# Shaping a minibinder for a dirigent protein

The target is a dirigent protein, or possibly one domain of it, from the flowering plant group Pentapetalae. Its binding site is made of loops and strands that mix aromatic, polar and acidic residues.

Target sequence: MSQKLCSILFLVFVISSFRPIQSRKYNPKKPCKRFSVHMHEILFDGNNAANATAAVAVNQTKLNSYGFGEFTVFNDKLTADSNLSSPSVGRGQGFYVFNMRTPGFNAWVGLSLVFNNSFKYKGTLTITGADLISQGTRDIPIVGGTGDFFMARGIATITTEFEGDTYFRLLIDVKLYEC

Starting binder, 63 residues: QKYMSPRNRHLKTELRISVREAYAKFEEKTKGMSPKDRQREKEKLQEEVAAMMQKVMREMRRS

Folding the sequences together gives this model.
């Protein structure tokens, strides 16, 4: 078999072995699951250890004056309504690190929602990515889950509802598109 | 000292709120602007926010 003929047969085989990329046509769809929870963060201030749910683990760097590198770890109460005293439906646990290179407030977040027995779903969801805090309302991808959220994908829309010196309340609107 | 003083903590809270308000005013002001005009306004916003942050950092050091 000539070298040119072998080369032609190899190219034809390689090309014919590629499956065409199947174009996904999908209608804009409502989420297959949607719910909201409120996350209540109480930042440790040096004196409130009995009540705090979050603490700065690594102080900011001197890279800039915007807080670059400040790293906070949290394990915050989740409730079905906005009241901190309402029964827990689970915990929002993880960390955020401030990473502003320009003026403003931006973070990168790793957050899991861990639901307890009082919630209608059992399992966890993981929300991670850029948190554009200065915008007030921002989207962060839901990249997976466990239990009732097996292989979940979606969008968490996060709104800062209250902002105080040590207490923050976030509304987390969960929209799942792969359930 | 990992734990910020109550005064400095409050200054940072006020700063965060002021920055969010400046972003909200920018979004309202720039509705319907061309991308070029919106970018020009964003640069002004960033200068305003930088000035706010610098002022607060100076105030925090004064203690």
């Amino acid at each position: 078999m000539s070298q040119k003929l072998c080369s032609i047969l190899f190219l034809v085989f390689v090309i014919s072995s590629f499956r065409p990329i199947q174009s996904r046509k999908y209608n804009p769809k409502k989420p297959c699951k949607r719910f909201s929870v409120h996350m209540h963060e109480i930042l440790f201030d040096g004196n409130n250890a009995a009540n705090a749910t979050a603490a700065v683990a690594v102080n900011q760097t001197k890279l800039n004056s915007y807080g670059f590198g400040e790293f906070t770890v949290f394990n915050d109460k989740l409730t079905a309504d906005s009241n901190l005293s309402s029964p827990s439906v689970g915990r929002g646990q993880g960390f955020y690190v401030f990473n502003m290179r320009t003026p403003g407030f931006n973070a990168w977040v790793g957050l899991s929602l861990v639901f307890n027995n009082s919630f209608k779903y059992k399992g966890t969801l993981t929300i991670t990515g850029a948190d554009l805090i200065s915008q007030g309302t921002r989207d962060i991808p839901i990249v997976g889950g466990t239990g009732d959220f097996f292989m979940a994908r979606g969008i968490a829309t996060i709104t800062t509802e209250f902002e105080g010196d040590t207490y923050f309340r976030l509304l987390i609107d969960v929209k799942l598109y792969e359930c | 000292q990992k734990y910020m003083s109550p005064r400095n903590r409050h200054l940072k809270t006020e700063l965060r709120i002021s920055v969010r308000e400046a972003y909200a005013k920018f979004e309202e002001k720039t509705k319907g602007m061309s991308p070029k005009d919106r970018q020009r306004e964003k640069e002004k916003l960033q200068e305003e926010v930088a000035a706010m942050m610098q002022k607060v950092m100076r105030e925090m050091r004064r203690s």

Initially, the binder's first helix lies against target Phe105 and the stretch from Glu163 to Asp165. Its second helix covers the target loop around Pro103, and its N-terminal loop reaches target Phe44. Every structure here is a prediction, and every outcome is inferred from those structures, never measured. Mutations are made in the binder, always on the best version so far, called the working design.

## Trial 1

Methionine in place of Lys2 and tryptophan in place of Arg16 give a predicted loss. Tryptophan reaches target Phe98 and Ile133 but gives up arginine's salt bridge to target Glu163 and hydrogen bond to the Gly164 backbone. Met2 only grazes the target.

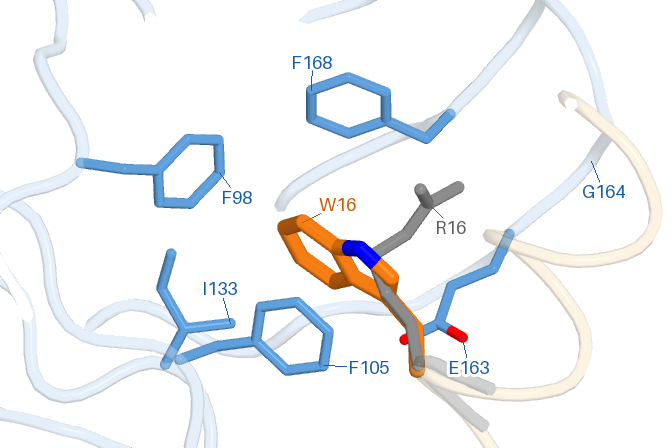
Tryptophan (orange) in place of Arg16 (gray), with target residues including Phe98, Phe105 and Glu163 in blue. Here and below, any dashes link polar atoms that lie close in one sampled model; the description keeps to bonds found in a majority of the models.

## Trial 2

With leucine in place of Arg16 and methionine in place of Gln46, the modelled interaction gets stronger, and both enter the working design. Leucine rests against target Phe105 and Glu163, while position 46 still only brushes target Pro103. Binder Lys12 gains a salt bridge to target Glu70, as it also does in trial 1, and binder Arg20 hydrogen-bonds to the target's Ile133 backbone. A compact hydrophobic side chain may suit position 16, though neither mutation is tested alone.

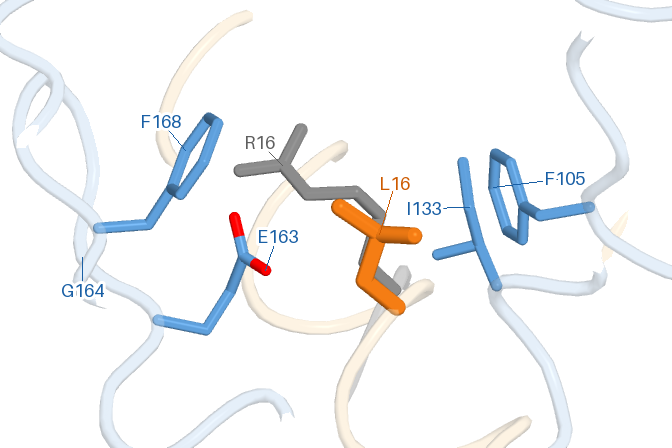
Leucine in place of Arg16, with target Phe105, Ile133 and Glu163.

## Trial 3

Glutamate in place of Lys12, serine in place of Leu15 and glutamine in place of Met60 bring a large predicted loss. The binder cannot be placed reliably. Plausibly, Glu12 repels target Glu70, and serine removes hydrophobic cover from target Phe105.

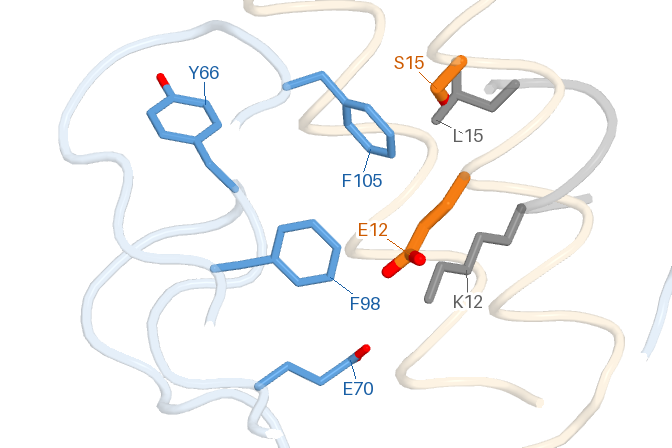
Glutamate in place of Lys12 and serine in place of Leu15, with target Glu70, Phe98 and Phe105.

## Trial 4

A binder with phenylalanine in place of Thr13, aspartate in place of Tyr23 and lysine in place of Met57 is far less likely to bind, by the model. No dependable complex emerges. One possible cause is that phenylalanine lacks the hydroxyl of Thr13, a residue that hydrogen-bonds to target Asp165 and the Gly164 backbone.

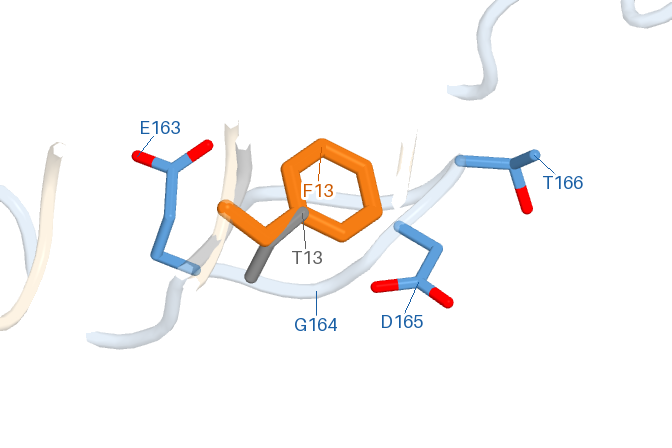
Phenylalanine in place of Thr13, laid onto the earlier design's pose beside target Gly164 and Asp165.

## Trial 5

Isoleucine in place of Leu15 and glutamine in place of Met57 weaken the modelled interaction. Isoleucine still meets target Phe105, and glutamine adds hydrogen bonding to target Ser65, so the contacts do not explain the loss.

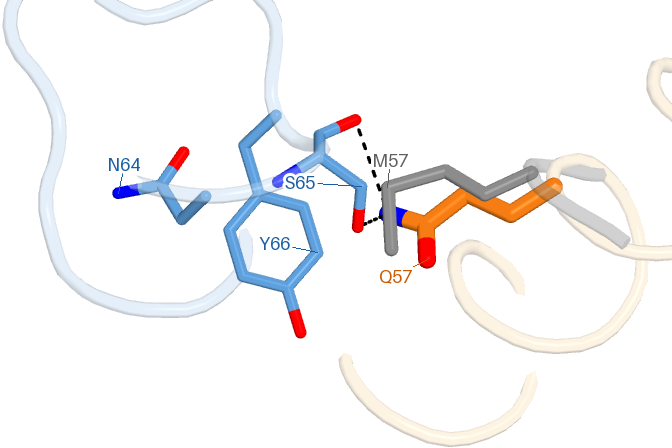
Glutamine in place of Met57, with target Ser65 and Tyr66.

## Trial 6

Arginine in place of Tyr3, methionine in place of Leu16 and glutamine in place of Ala50 leave the prediction essentially unchanged, and are not kept. Arg3 lies along target Phe44, Asp45 and Gly46 as tyrosine does, suggesting that no ring is needed there. Met16 retains target Phe105, and Gln50 retains target Pro103.

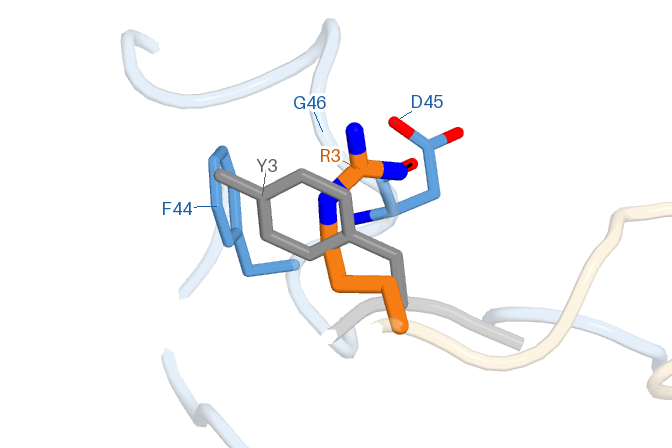
Arginine in place of Tyr3, with target Phe44, Asp45 and Gly46.

## Trial 7

Valine in place of Tyr3, arginine in place of Lys12 and valine in place of Leu15 yield a predicted gain, and all join the working design. Both valines preserve their positions' contacts. Arg12 keeps the salt bridge to target Glu70 and leans on Phe105 instead of Phe98. Binder Leu16 now reaches target Ile133, and binder Arg20 hydrogen-bonds to target Thr160. The credit belongs to the set.

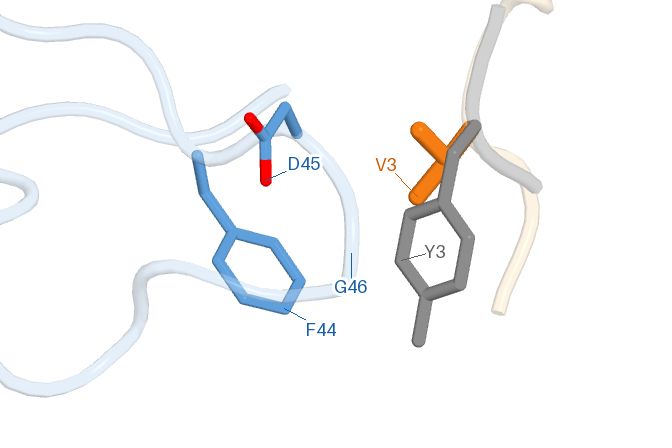
Valine in place of Tyr3, with target Phe44, Asp45 and Gly46.

## Trial 8

With asparagine in place of Leu16 and tyrosine in place of Val49, the modelled interaction gets weaker. Asn16 hydrogen-bonds to target Glu163 but leaves Ile133, while Tyr49 touches more of the target than valine does. The new polar contact may not repay the lost hydrophobic one.

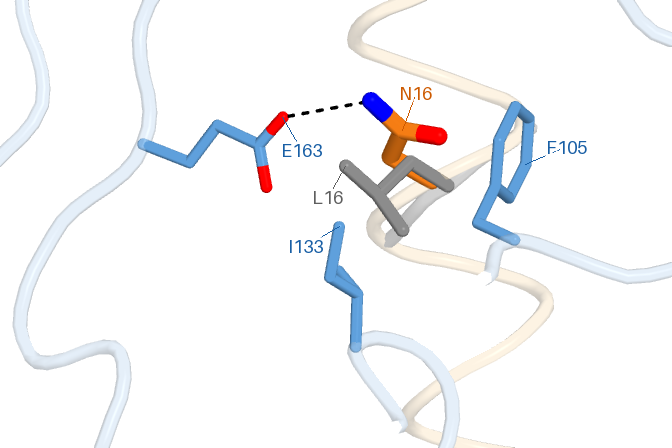
Asparagine in place of Leu16, with target Phe105, Ile133 and Glu163.

## Trial 9

Phenylalanine in place of Arg12 and serine in place of Val49 cause a large predicted loss. The ring meets target Phe98 and Phe105 but cannot form the salt bridge to Glu70, and serine scarcely reaches target Pro103. Either change could be responsible.

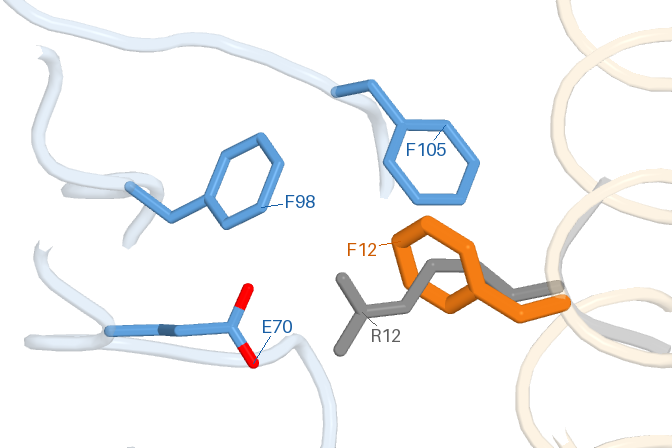
Phenylalanine in place of Arg12, with target Glu70, Phe98 and Phe105.

## Trial 10

Histidine in place of Arg9, isoleucine in place of Val19 and asparagine in place of Tyr23 make binding much less likely, by the model. His9 adds contact with target Leu43, but Ile19 leaves target Ser134. Asn23 trades tyrosine's packing on target Ser134 and Gln135 for a hydrogen bond to the Ser134 backbone. Binder Thr13 also loses its hydrogen bond to target Asp165.

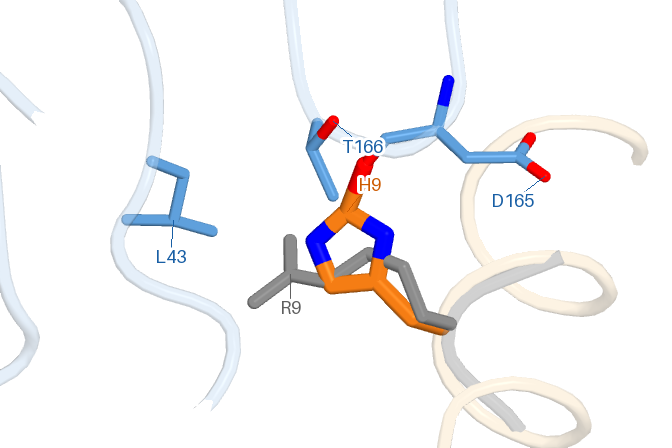
Histidine in place of Arg9, with target Leu43 and Asp165.

## Trial 11

With serine in place of Met4, histidine in place of Arg9 and methionine in place of Tyr23, the modelled interaction gets much weaker. Ser4 and His9 hydrogen-bond to the target backbone at Gly46 and Phe44, respectively, while binder Val3 partly withdraws from that loop. Again, position 23 loses target Gln135 and binder Thr13 loses its bond to target Asp165, which may outweigh the additions.

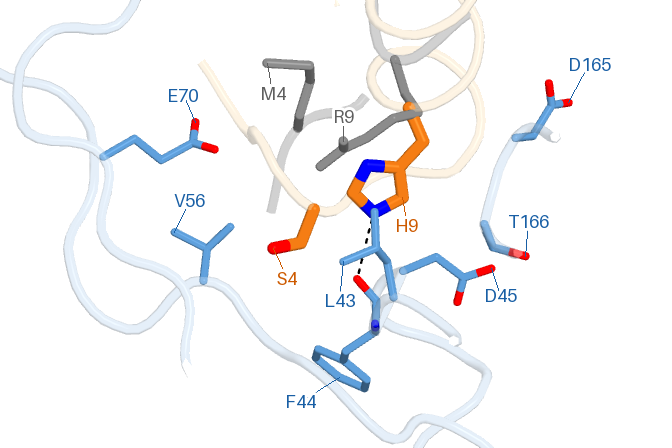
Histidine in place of Arg9 and serine in place of Met4, with target Leu43, Phe44, Asp45 and Asp165.

## Trial 12

Isoleucine in place of Arg9, methionine in place of Tyr23 and serine in place of Val49 produce a large predicted loss. Ile9 touches more of the target but offers no positive charge near its Asp165. Met23 misses target Gln135, while Ser49 stays against target Pro103. Trials 10 to 12 all replace both Arg9 and Tyr23, so their roles cannot be separated.

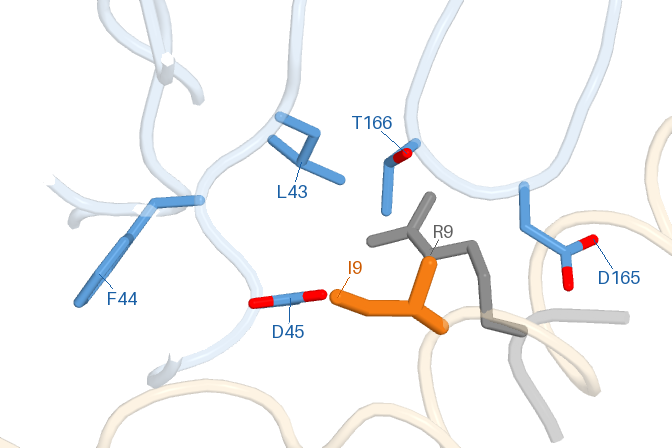
Isoleucine in place of Arg9, with target Leu43, Asp45 and Asp165.

## Trial 13

Phenylalanine in place of Leu16 and glutamate in place of Ala50 leave the design less likely to bind, by the model. Phe16 exchanges target Ile133 for Phe98, and binder Arg12 comes off target Phe105. Glu50 still touches target Pro103. Together with trial 1, this hints that rings fit position 16 less well than leucine.

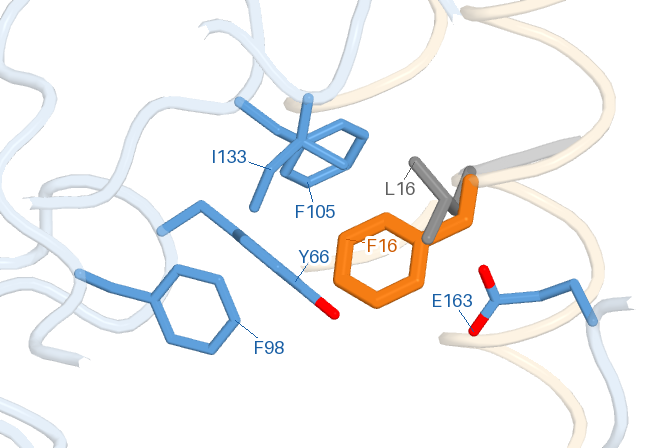
Phenylalanine in place of Leu16, with target Phe98, Phe105 and Ile133.

## Trial 14

Glutamate in place of Lys2, methionine in place of Arg9 and leucine in place of Met53 lead to a predicted loss. Glu2 makes no lasting contact, Met9 shifts from target Asp165 to Asp45, and Leu53 loses target Gly104. Methionine's longer, flexible chain at position 53 may follow that loop better.

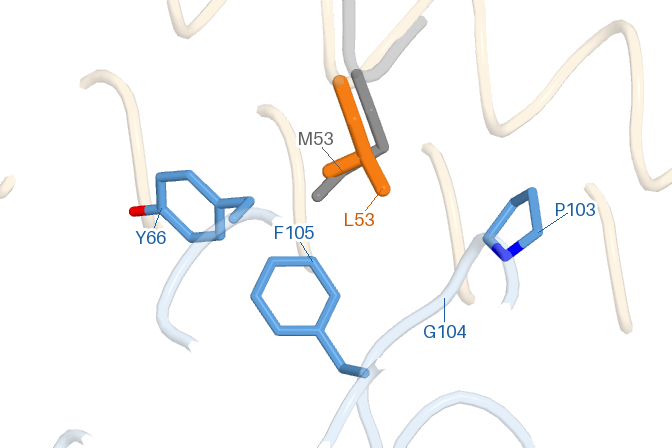
Leucine in place of Met53, with target Tyr66, Pro103, Gly104 and Phe105.

## Trial 15

Glutamine in place of Arg20, proline in place of Ala50 and glutamate in place of Gln54 sharply weaken the modelled interaction. The binder's position becomes uncertain. Glutamine cannot reproduce arginine's salt bridge to target Glu163, and proline may distort the second helix.

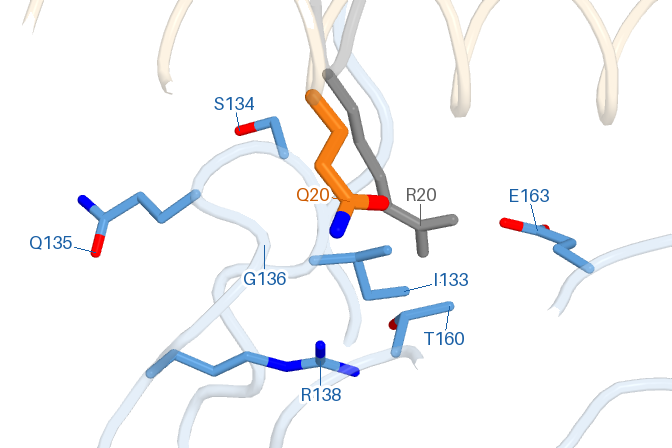
Glutamine in place of Arg20, with target Ile133, Thr160 and Glu163.

## Trial 16

For glycine in place of Arg12 and glutamine in place of Val19, the predicted loss is large. No trustworthy arrangement is found. Glycine removes the partner of target Glu70 and may loosen the helix, while glutamine puts a polar group where valine meets target Phe105.

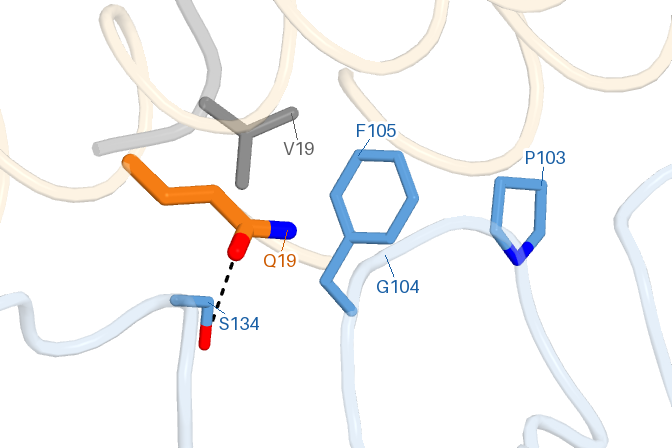
Glutamine in place of Val19, with target Phe105 and Ser134.

## What this target wants from a binder

The best design is that of trial 7, which is far more likely to bind than the start, by the model. It carries Val3, Arg12, Val15, Leu16 and Met46.

Final sequence: QKVMSPRNRHLRTEVLISVREAYAKFEEKTKGMSPKDRQREKEKLMEEVAAMMQKVMREMRRS

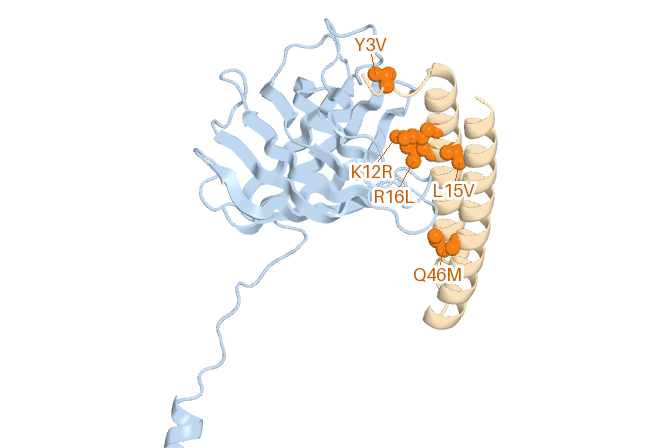
The final complex, with the target pale blue, the binder pale orange and side chains that differ from the start as orange spheres.

The predictions favor aliphatic side chains around target Phe105, supplied by binder Val15, Leu16, Val19 and Met53, with binder Val49 and Ala50 against target Pro103. Around this center they favor positive charge facing the target's acids: binder Arg12 at Glu70, Arg20 at Glu163 and Arg9 near Asp165. Binder His10 and Thr13 supply hydrogen bonds to target Asp165, and binder Tyr23 covers target Ser134 and Gln135. Position 3 accepts varied side chains.

Because mutations come in groups, advice on any one position is an inference. The predictions disfavor aromatic rings or asparagine at position 16, removing the positive charge at 12 or 20, serine at 49, proline within the second helix, and replacing Arg9 and Tyr23 together. They favor preserving the hydrophobic center and its charged border over adding hydrogen bonds at the edges.